A tyrosine on a helix of the target, a deaminase from Acidimicrobiia, was the landmark of this site. Small hydrophobic residues and acidic side chains surrounded it, and a strand ran nearby. The binder was an antibody Fv, numbered here sequentially along each chain. All structures and outcomes were computed rather than measured, with the effect of each edit inferred from the predicted interface.

Target sequence: MAAPVGPYTPAVRAGPWLVCSGQVGITPGDTPVLAEGLDAQVRQAMANVAALLEGQGLGWRDVVKATVFLADIADYVAFNEVYVEALGDHRPARSVVAVAGLPLGALVEIEVWAYSGADTGG

Starting design: VH: QVQLQESGAGLVKPSETLSLTCGVAGGSIGGYLWSWIRQPPGKGLEWIGEISAKGRTYYNPSLKSRVTISVDTSKSQFSLKLSSVTAADTAVYYCARLDLITQGYYAYAYWGQGTLVTVSS VL: DIQMTQSPSILSASVGDRVTITCRASQSIGDGLAWYQQKPGKAPTLVIYDATNLQSGVPSRFSGTESGTEFTLTISSLQPDDFATYYCQQLYKHPGTFGQGTKLEIK

Structure prediction before any mutation:
Amino acid sequence: MAAPVGPYTPAVRAGPWLVCSGQVGITPGDTPVLAEGLDAQVRQAMANVAALLEGQGLGWRDVVKATVFLADIADYVAFNEVYVEALGDHRPARSVVAVAGLPLGALVEIEVWAYSGADTGG
Amino acid sequence: QVQLQESGAGLVKPSETLSLTCGVAGGSIGGYLWSWIRQPPGKGLEWIGEISAKGRTYYNPSLKSRVTISVDTSKSQFSLKLSSVTAADTAVYYCARLDLITQGYYAYAYWGQGTLVTVSS
Amino acid sequence: DIQMTQSPSILSASVGDRVTITCRASQSIGDGLAWYQQKPGKAPTLVIYDATNLQSGVPSRFSGTESGTEFTLTISSLQPDDFATYYCQQLYKHPGTFGQGTKLEIK
Repeated sequence: MAAPVGPYTPAVRAGPWLVCSGQVGITPGDTPVLAEGLDAQVRQAMANVAALLEGQGLGWRDVVKATVFLADIADYVAFNEVYVEALGDHRPARSVVAVAGLPLGALVEIEVWAYSGADTGG
Repeated sequence: QVQLQESGAGLVKPSETLSLTCGVAGGSIGGYLWSWIRQPPGKGLEWIGEISAKGRTYYNPSLKSRVTISVDTSKSQFSLKLSSVTAADTAVYYCARLDLITQGYYAYAYWGQGTLVTVSS
Repeated sequence: DIQMTQSPSILSASVGDRVTITCRASQSIGDGLAWYQQKPGKAPTLVIYDATNLQSGVPSRFSGTESGTEFTLTISSLQPDDFATYYCQQLYKHPGTFGQGTKLEIK
């Protein structure tokens, strides 16, 4: 898990909720870099979200809300391909928006809220 | 009300480059995706590719080596260049706006009237 | 590329008939399907988006359904204005492929 470089906490528990900072497609390791291309960045961003969830004993199936930021709305279809592949049959509430820019020149950033209660097995 | 209009030469010689422009009136070019779609006479529709106002493109792999789509936001226009044309490229060419009508998937709600381009010696 | 196969290629029917046109995807495409109507000499017009949603201004006699990789366009009571060629298009994955079309002829 990479240490935060700015004034934020990667994930915060608030009662049964886990509120996560947005994740970009930065690879783990000694020399973390932004993955090359949209497909790889989406996969890596989702893996980084999974890592935050696993640190709290949760997984993608515990996600209730996902907010997705794209650098360009043209990537909406390509984003969805990877997203649905990774989520299987799970469908959290979701917003997808295009923005003027993302940190590190990323193509995608994914922010999630997860719930650790019995009634989120959706 | 957004309106799209194709323009360009209706006759192109084999091996030359087909060049078309779509003018966009009555609406913003930003925030949308703009596509070229073609239809050979008497045949079905073929997606050529799309572009955003920021210049991000996706092309049909079958045409990718010959296709360039570009955008000029200051003129509210986007364009198609198709190089090395043959008779198989004879078609009606449409420009269209790709809309995200819901948070689901896109659809083409707005089309130009189309322009026939004939490839002939 | 995802192949979209329409059937039938030509459909003959009378005013007042219920008609159904089918489009089958070569793989799962979720709800990522649109239906278009095209009259001779004109650009296509959107009828159905997201597989089942009726586009604004389209008569309520048009409807769309999906089951797995099979999608249908139904016209519940055919009107003379419905004579046209109909195309499906998947918008799930680039390239956004079209079906080959179904020509609906009024008897």

Binder residues are marked heavy-chain or light-chain, and unmarked residues belong to the target. In the starting design the landmark, Tyr76, lay against heavy-chain Leu100 and Tyr106 and formed hydrogen bonds with the backbone of heavy-chain Gln103 and Gly104. Heavy-chain Leu33 covered Ile73 and Ala74, while CDR-H2 supplied polar partners for Asp72 and Asp75. CDR-L3 followed the helix along Val77, Glu81 and Val84.

With heavy-chain Y106M, the binder was predicted to grip the target better. The tyrosine in CDR-H3 had rested on Tyr76 and Val77, whereas methionine lay against Ile73 and Tyr76. Heavy-chain Gln103 gained a hydrogen bond to the backbone of Val96, and packing against Asp75 passed from heavy-chain Tyr58 to heavy-chain Arg56. A flexible hydrophobic side chain may have fitted beside Tyr76 more easily than a rigid ring. This mutant became the running best.

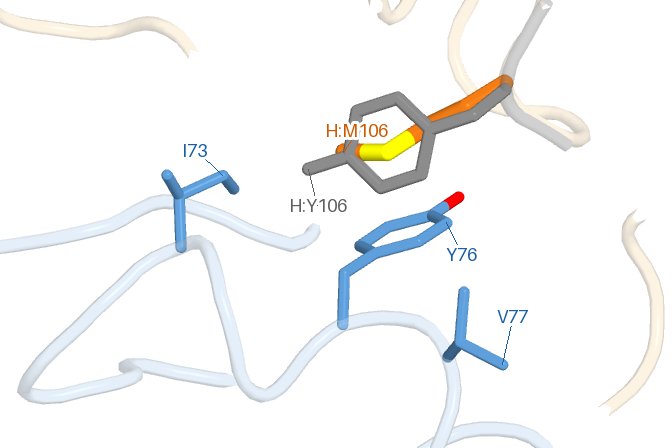
Heavy-chain Y106M, with the old side chain in gray, the new one in orange, and target Ile73, Tyr76 and Val77 in blue. In every panel, a dashed line is a polar contact in that particular model; only those that persist from model to model count as bonds in the text.

Were heavy-chain Y58P adopted, the target would be held far more weakly, according to the prediction. This CDR-H2 tyrosine had contacted Ala74 and Ala78 and hydrogen-bonded to Asp75. The mutant could not be placed reliably on the target, so there were no new contacts to read. Proline lacks both the aromatic ring and the hydroxyl, and it may also have distorted the local backbone. The edit was dropped.

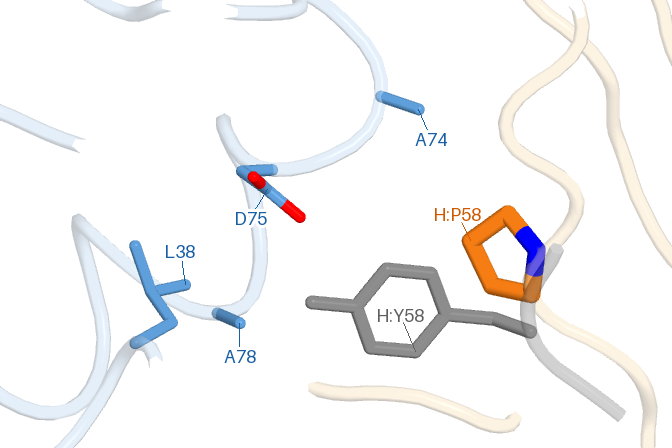
Heavy-chain Y58P beside target Leu38, Ala74, Asp75 and Ala78.

Light-chain K93R was modelled as a probably neutral change. Lysine and arginine each lay against Glu81 and formed a salt bridge with it, which suggested that either long, positive side chain could serve. The running best kept lysine.

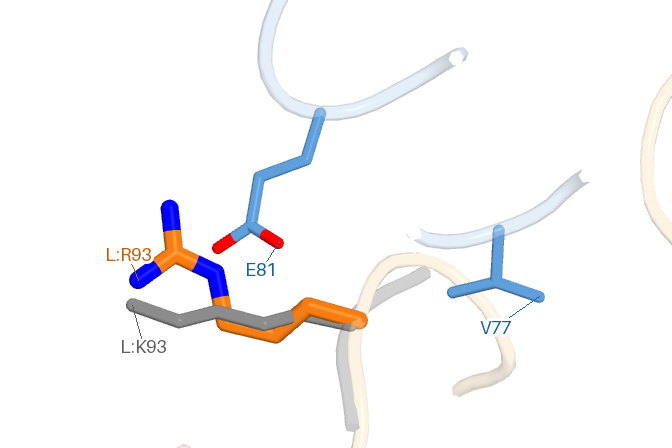
Light-chain K93R with target Val77 and Glu81.

For heavy-chain Y58H, binding was expected to hold. Histidine stayed against Ala74 but gave up the tyrosine's contact with Ala78 and its hydrogen bond to Asp75. That bond therefore looked dispensable, at least while a flat ring still covered Ala74. Tyrosine was retained.

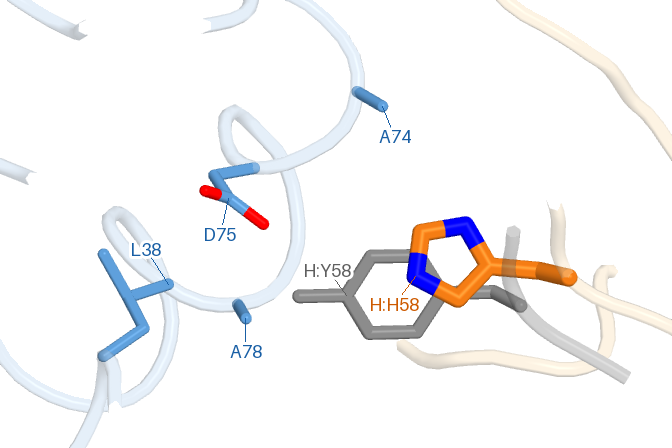
Heavy-chain Y58H near target Leu38, Ala74, Asp75 and Ala78.

With heavy-chain G31E and light-chain Y92Q together, the predicted grip was about the same. The glycine in CDR-H1 had only grazed Ile73, and glutamate found no lasting partner. At light-chain position 92, tyrosine and glutamine alike just brushed Val77 and Val84. Elsewhere, heavy-chain Gln103 lost its hydrogen bonds to Tyr76 and Val96, and heavy-chain Met106 came away from Ile73, with no evident net cost. Neither edit was carried forward.

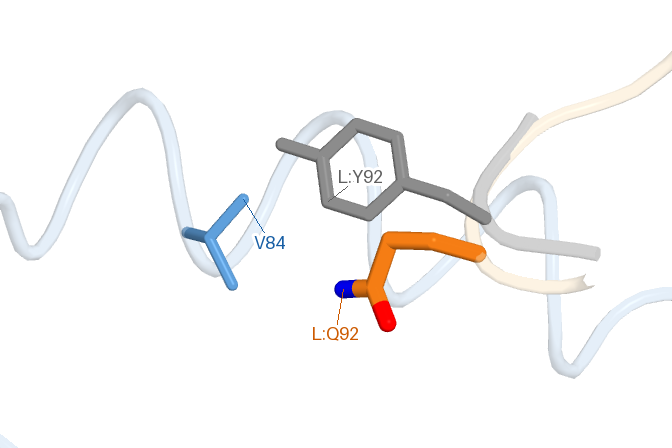
Light-chain Y92Q beside target Val84.

Had heavy-chain G104W been adopted, the modelled hold on the target would have been weaker. Tryptophan preserved the glycine's backbone hydrogen bond to Tyr76 and reached out to Tyr83, Arg91 and Arg94. However, heavy-chain Gln103 lost its bond to Val96, and heavy-chain Met106 left Ile73. Those losses had been tolerated in the preceding mutant, so they were an incomplete explanation. The bulky ring may have strained a loop shape suited to glycine, which stayed in place.

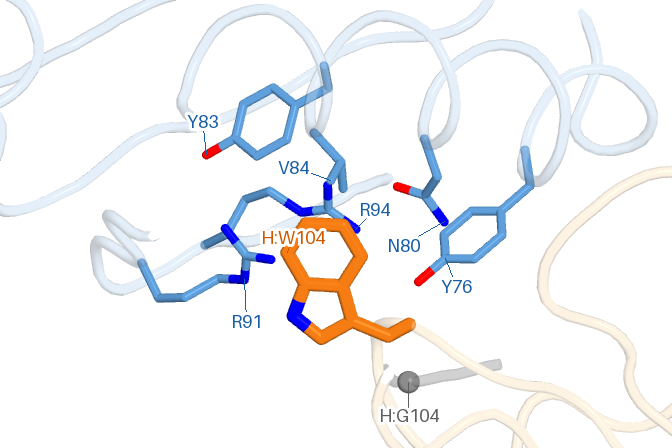
Heavy-chain G104W among target Tyr76, Asn80, Tyr83, Val84, Arg91 and Arg94.

Heavy-chain S52T was computed to be probably a far worse binder. Serine had hydrogen-bonded to Asp72, and the threonine mutant yielded no trustworthy arrangement of the complex. Since threonine keeps the hydroxyl, its extra methyl group was the likely problem, perhaps crowding CDR-H2 or turning the hydroxyl away from the acid. Serine was kept.

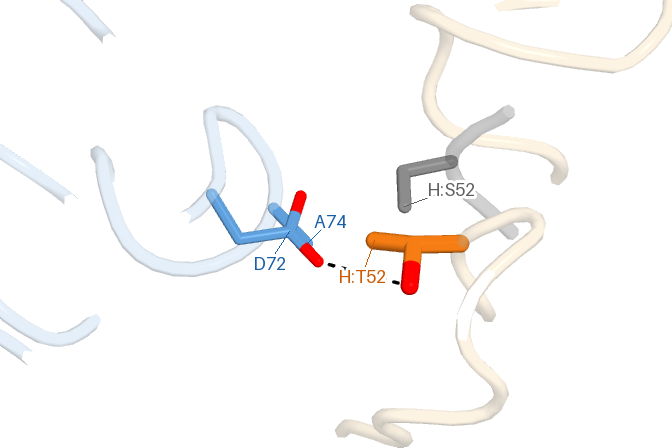
Heavy-chain S52T with target Asp72 and Ala74.

For heavy-chain M106D, binding was expected to fall. Methionine had lain against Ile73 and Tyr76, but aspartate made no persistent contact. Although heavy-chain Leu100 picked up Ile73, the hydrogen bonds from heavy-chain Gln103 and Gly104 to the target disappeared. A short, charged side chain probably suited this hydrophobic patch poorly and unsettled the neighbouring loop. The running best was unchanged.

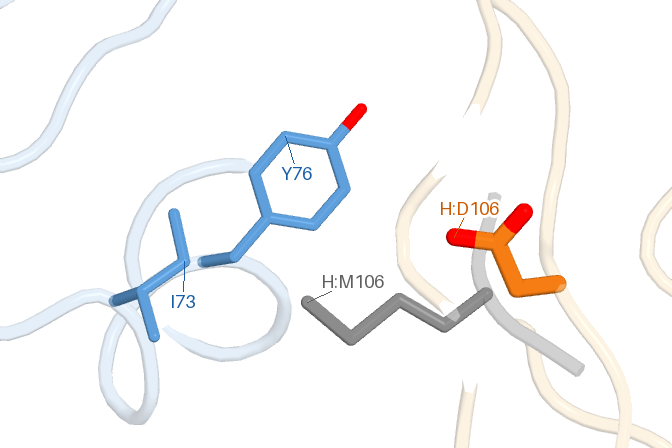
Heavy-chain M106D near target Ile73 and Tyr76.

With heavy-chain Q103E and M106L combined, the binder was predicted to grip about as well as the running best. Glutamate traded the glutamine's hydrogen bonds to Tyr76 and Val96 for packing and a salt bridge with Arg94. Leucine maintained the methionine's contact with Tyr76 but not with Ile73. Gains and losses may have cancelled, though neither edit was tested alone. The pair was set aside.

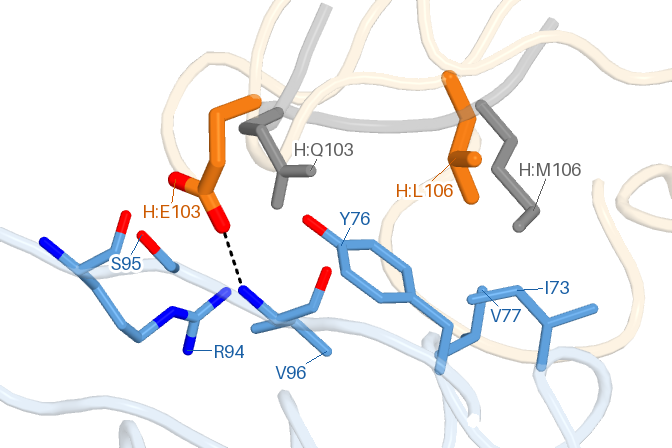
Heavy-chain Q103E and M106L with target Ile73, Tyr76, Val77, Arg94, Ser95 and Val96.

Were heavy-chain L33V adopted, the prediction was that the target would be held more tightly. In CDR-H1, valine covered Ile73 and Ala74 just as leucine had. Heavy-chain Tyr58 regained its packing against Asp75, while heavy-chain Met106 lost touch with Ile73. The shorter side chain may have let the helix settle more comfortably against the binder. This mutant, carrying heavy-chain Y106M and L33V, became the running best.

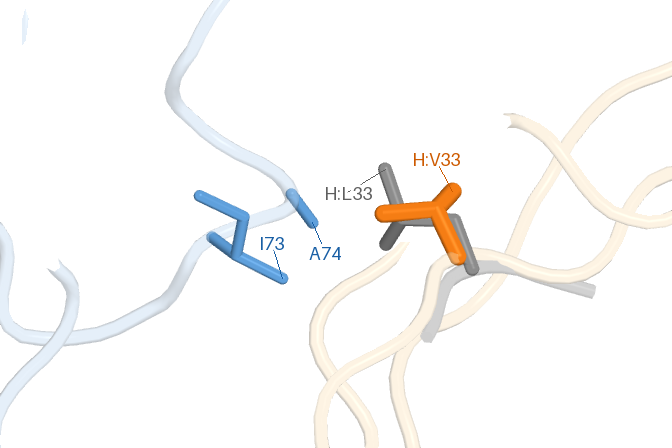
Heavy-chain L33V beside target Ile73 and Ala74.

Heavy-chain L100I was modelled as probably a worse binder. Leucine had leaned on Tyr76, and isoleucine touched Ile73 as well, so the contacts did not explain the decline. Branching next to the backbone may have been awkward at this point in CDR-H3. Leucine remained.

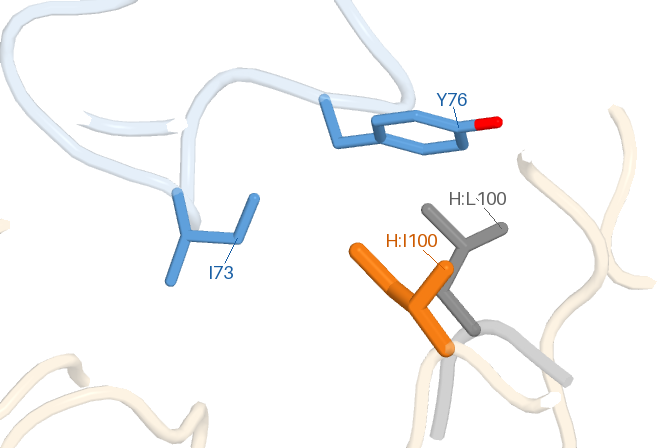
Heavy-chain L100I with target Ile73 and Tyr76.

For light-chain Y92F, binding was expected to stay level. In the running best the tyrosine rested on Val84, and phenylalanine met both Val84 and Glu81. The hydroxyl apparently contributed little at this end of the helix. The edit was not taken up.

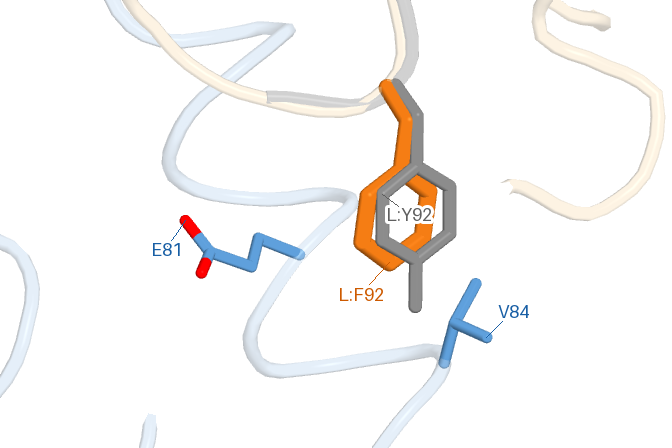
Light-chain Y92F near target Glu81 and Val84.

With heavy-chain Y58V, the predicted grip was worse. Tyrosine had hydrogen-bonded to Asp75 and lain against Asp75 and Ala78, whereas valine kept no regular contact with the target. Taken with the histidine and proline mutants, this suggested that the position needed a side chain able to reach the helix, plausibly an aromatic one. The running best kept its tyrosine.

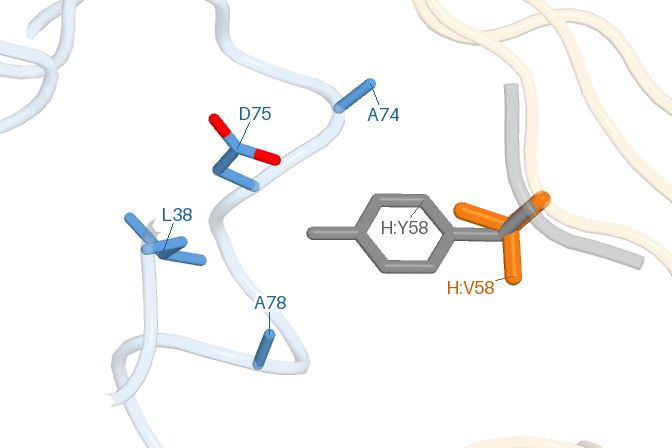
Heavy-chain Y58V with target Leu38, Ala74, Asp75 and Ala78.

Had heavy-chain V33M been adopted, the computed hold would have been far weaker. Methionine touched the same residues as valine, Ile73 and Ala74, so its partners alone did not account for the drop. Valine had also outperformed leucine, which pointed to a tight space where longer side chains fitted less well. Valine was retained.

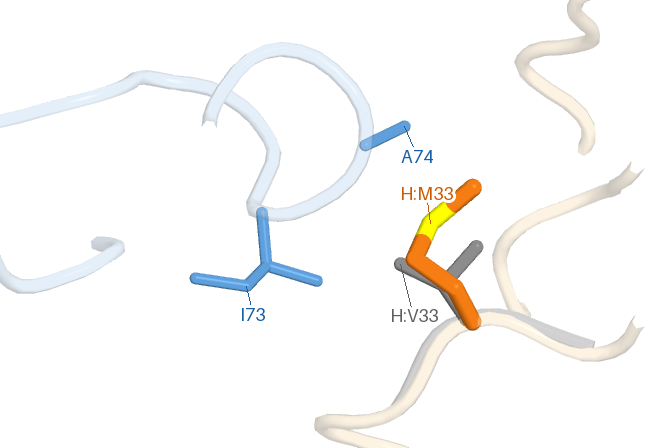
Heavy-chain V33M beside target Ile73 and Ala74.

Light-chain G30D with light-chain G96L was predicted to be probably a better binder. Neither glycine had engaged the target consistently. The aspartate in CDR-L1 settled against Val84 and formed a salt bridge with Arg91, while the leucine in CDR-L3 only skimmed Val77. Light-chain Tyr92 gained packing against Glu81, and light-chain Lys93 regained its salt bridge there. The backbone of heavy-chain Gln103 added a hydrogen bond to Arg94, although heavy-chain Tyr58 no longer pressed on Asp75. The charge pair with Arg91 was a plausible contributor, but leucine could also have helped by supporting the loops, and no mutant separated the two. Both edits entered the running best.

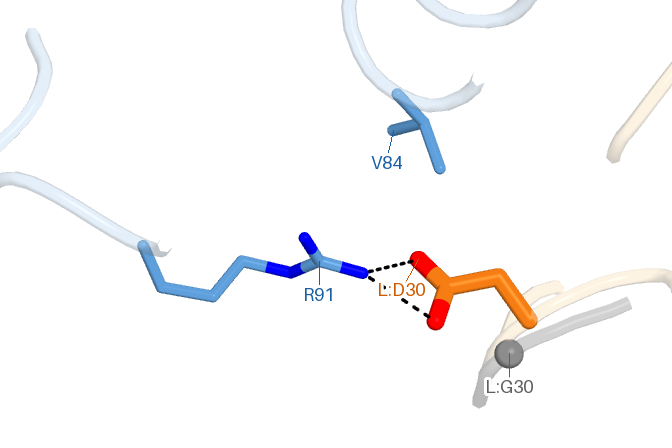
Light-chain G30D with target Val84 and Arg91.

The best design overall combined heavy-chain L33V and Y106M with light-chain G30D and G96L. It was predicted to bind far better than the starting design, and its interface was modelled with confidence.

Final design: VH: QVQLQESGAGLVKPSETLSLTCGVAGGSIGGYVWSWIRQPPGKGLEWIGEISAKGRTYYNPSLKSRVTISVDTSKSQFSLKLSSVTAADTAVYYCARLDLITQGYMAYAYWGQGTLVTVSS VL: DIQMTQSPSILSASVGDRVTITCRASQSIDDGLAWYQQKPGKAPTLVIYDATNLQSGVPSRFSGTESGTEFTLTISSLQPDDFATYYCQQLYKHPLTFGQGTKLEIK

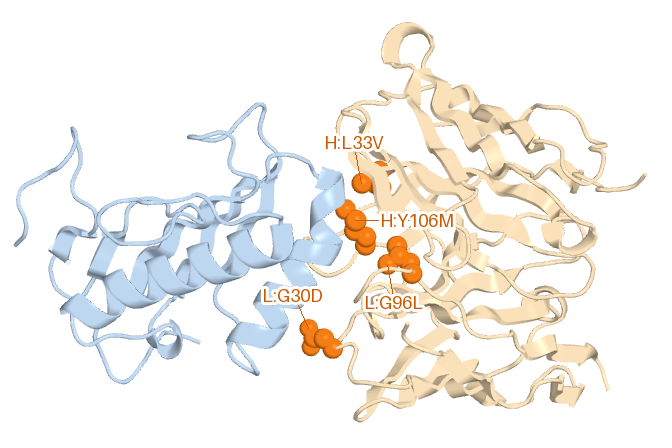
The whole final complex, with the target in pale blue, the binder in pale orange, and side chains that differ from the start as orange spheres.

Around Tyr76, the predictions favored hydrophobic side chains, with leucine at heavy-chain 100 and methionine at heavy-chain 106, alongside backbone hydrogen bonds from heavy-chain Gln103 and Gly104. Over Ile73 and Ala74 they preferred a compact valine at heavy-chain 33. The acidic start of the helix called for serine at heavy-chain 52 and an aromatic ring at heavy-chain 58. Heavy-chain Lys54 and Arg56 also engaged that region, and light-chain His94 covered Val77, but these were never varied. Farther along, the favored design placed a positive side chain at light-chain 93 opposite Glu81, and light-chain Asp30, accompanied by light-chain Leu96, opposite Arg91. Light-chain 92 appeared tolerant.

The changes to avoid, by these predictions, all lay in the heavy chain: methionine at 33, threonine at 52, proline or valine at 58, isoleucine at 100, tryptophan at 104 and aspartate at 106. Touching more of the target did not reliably improve predicted binding, and at closely fitted positions even a conservative edit could be costly.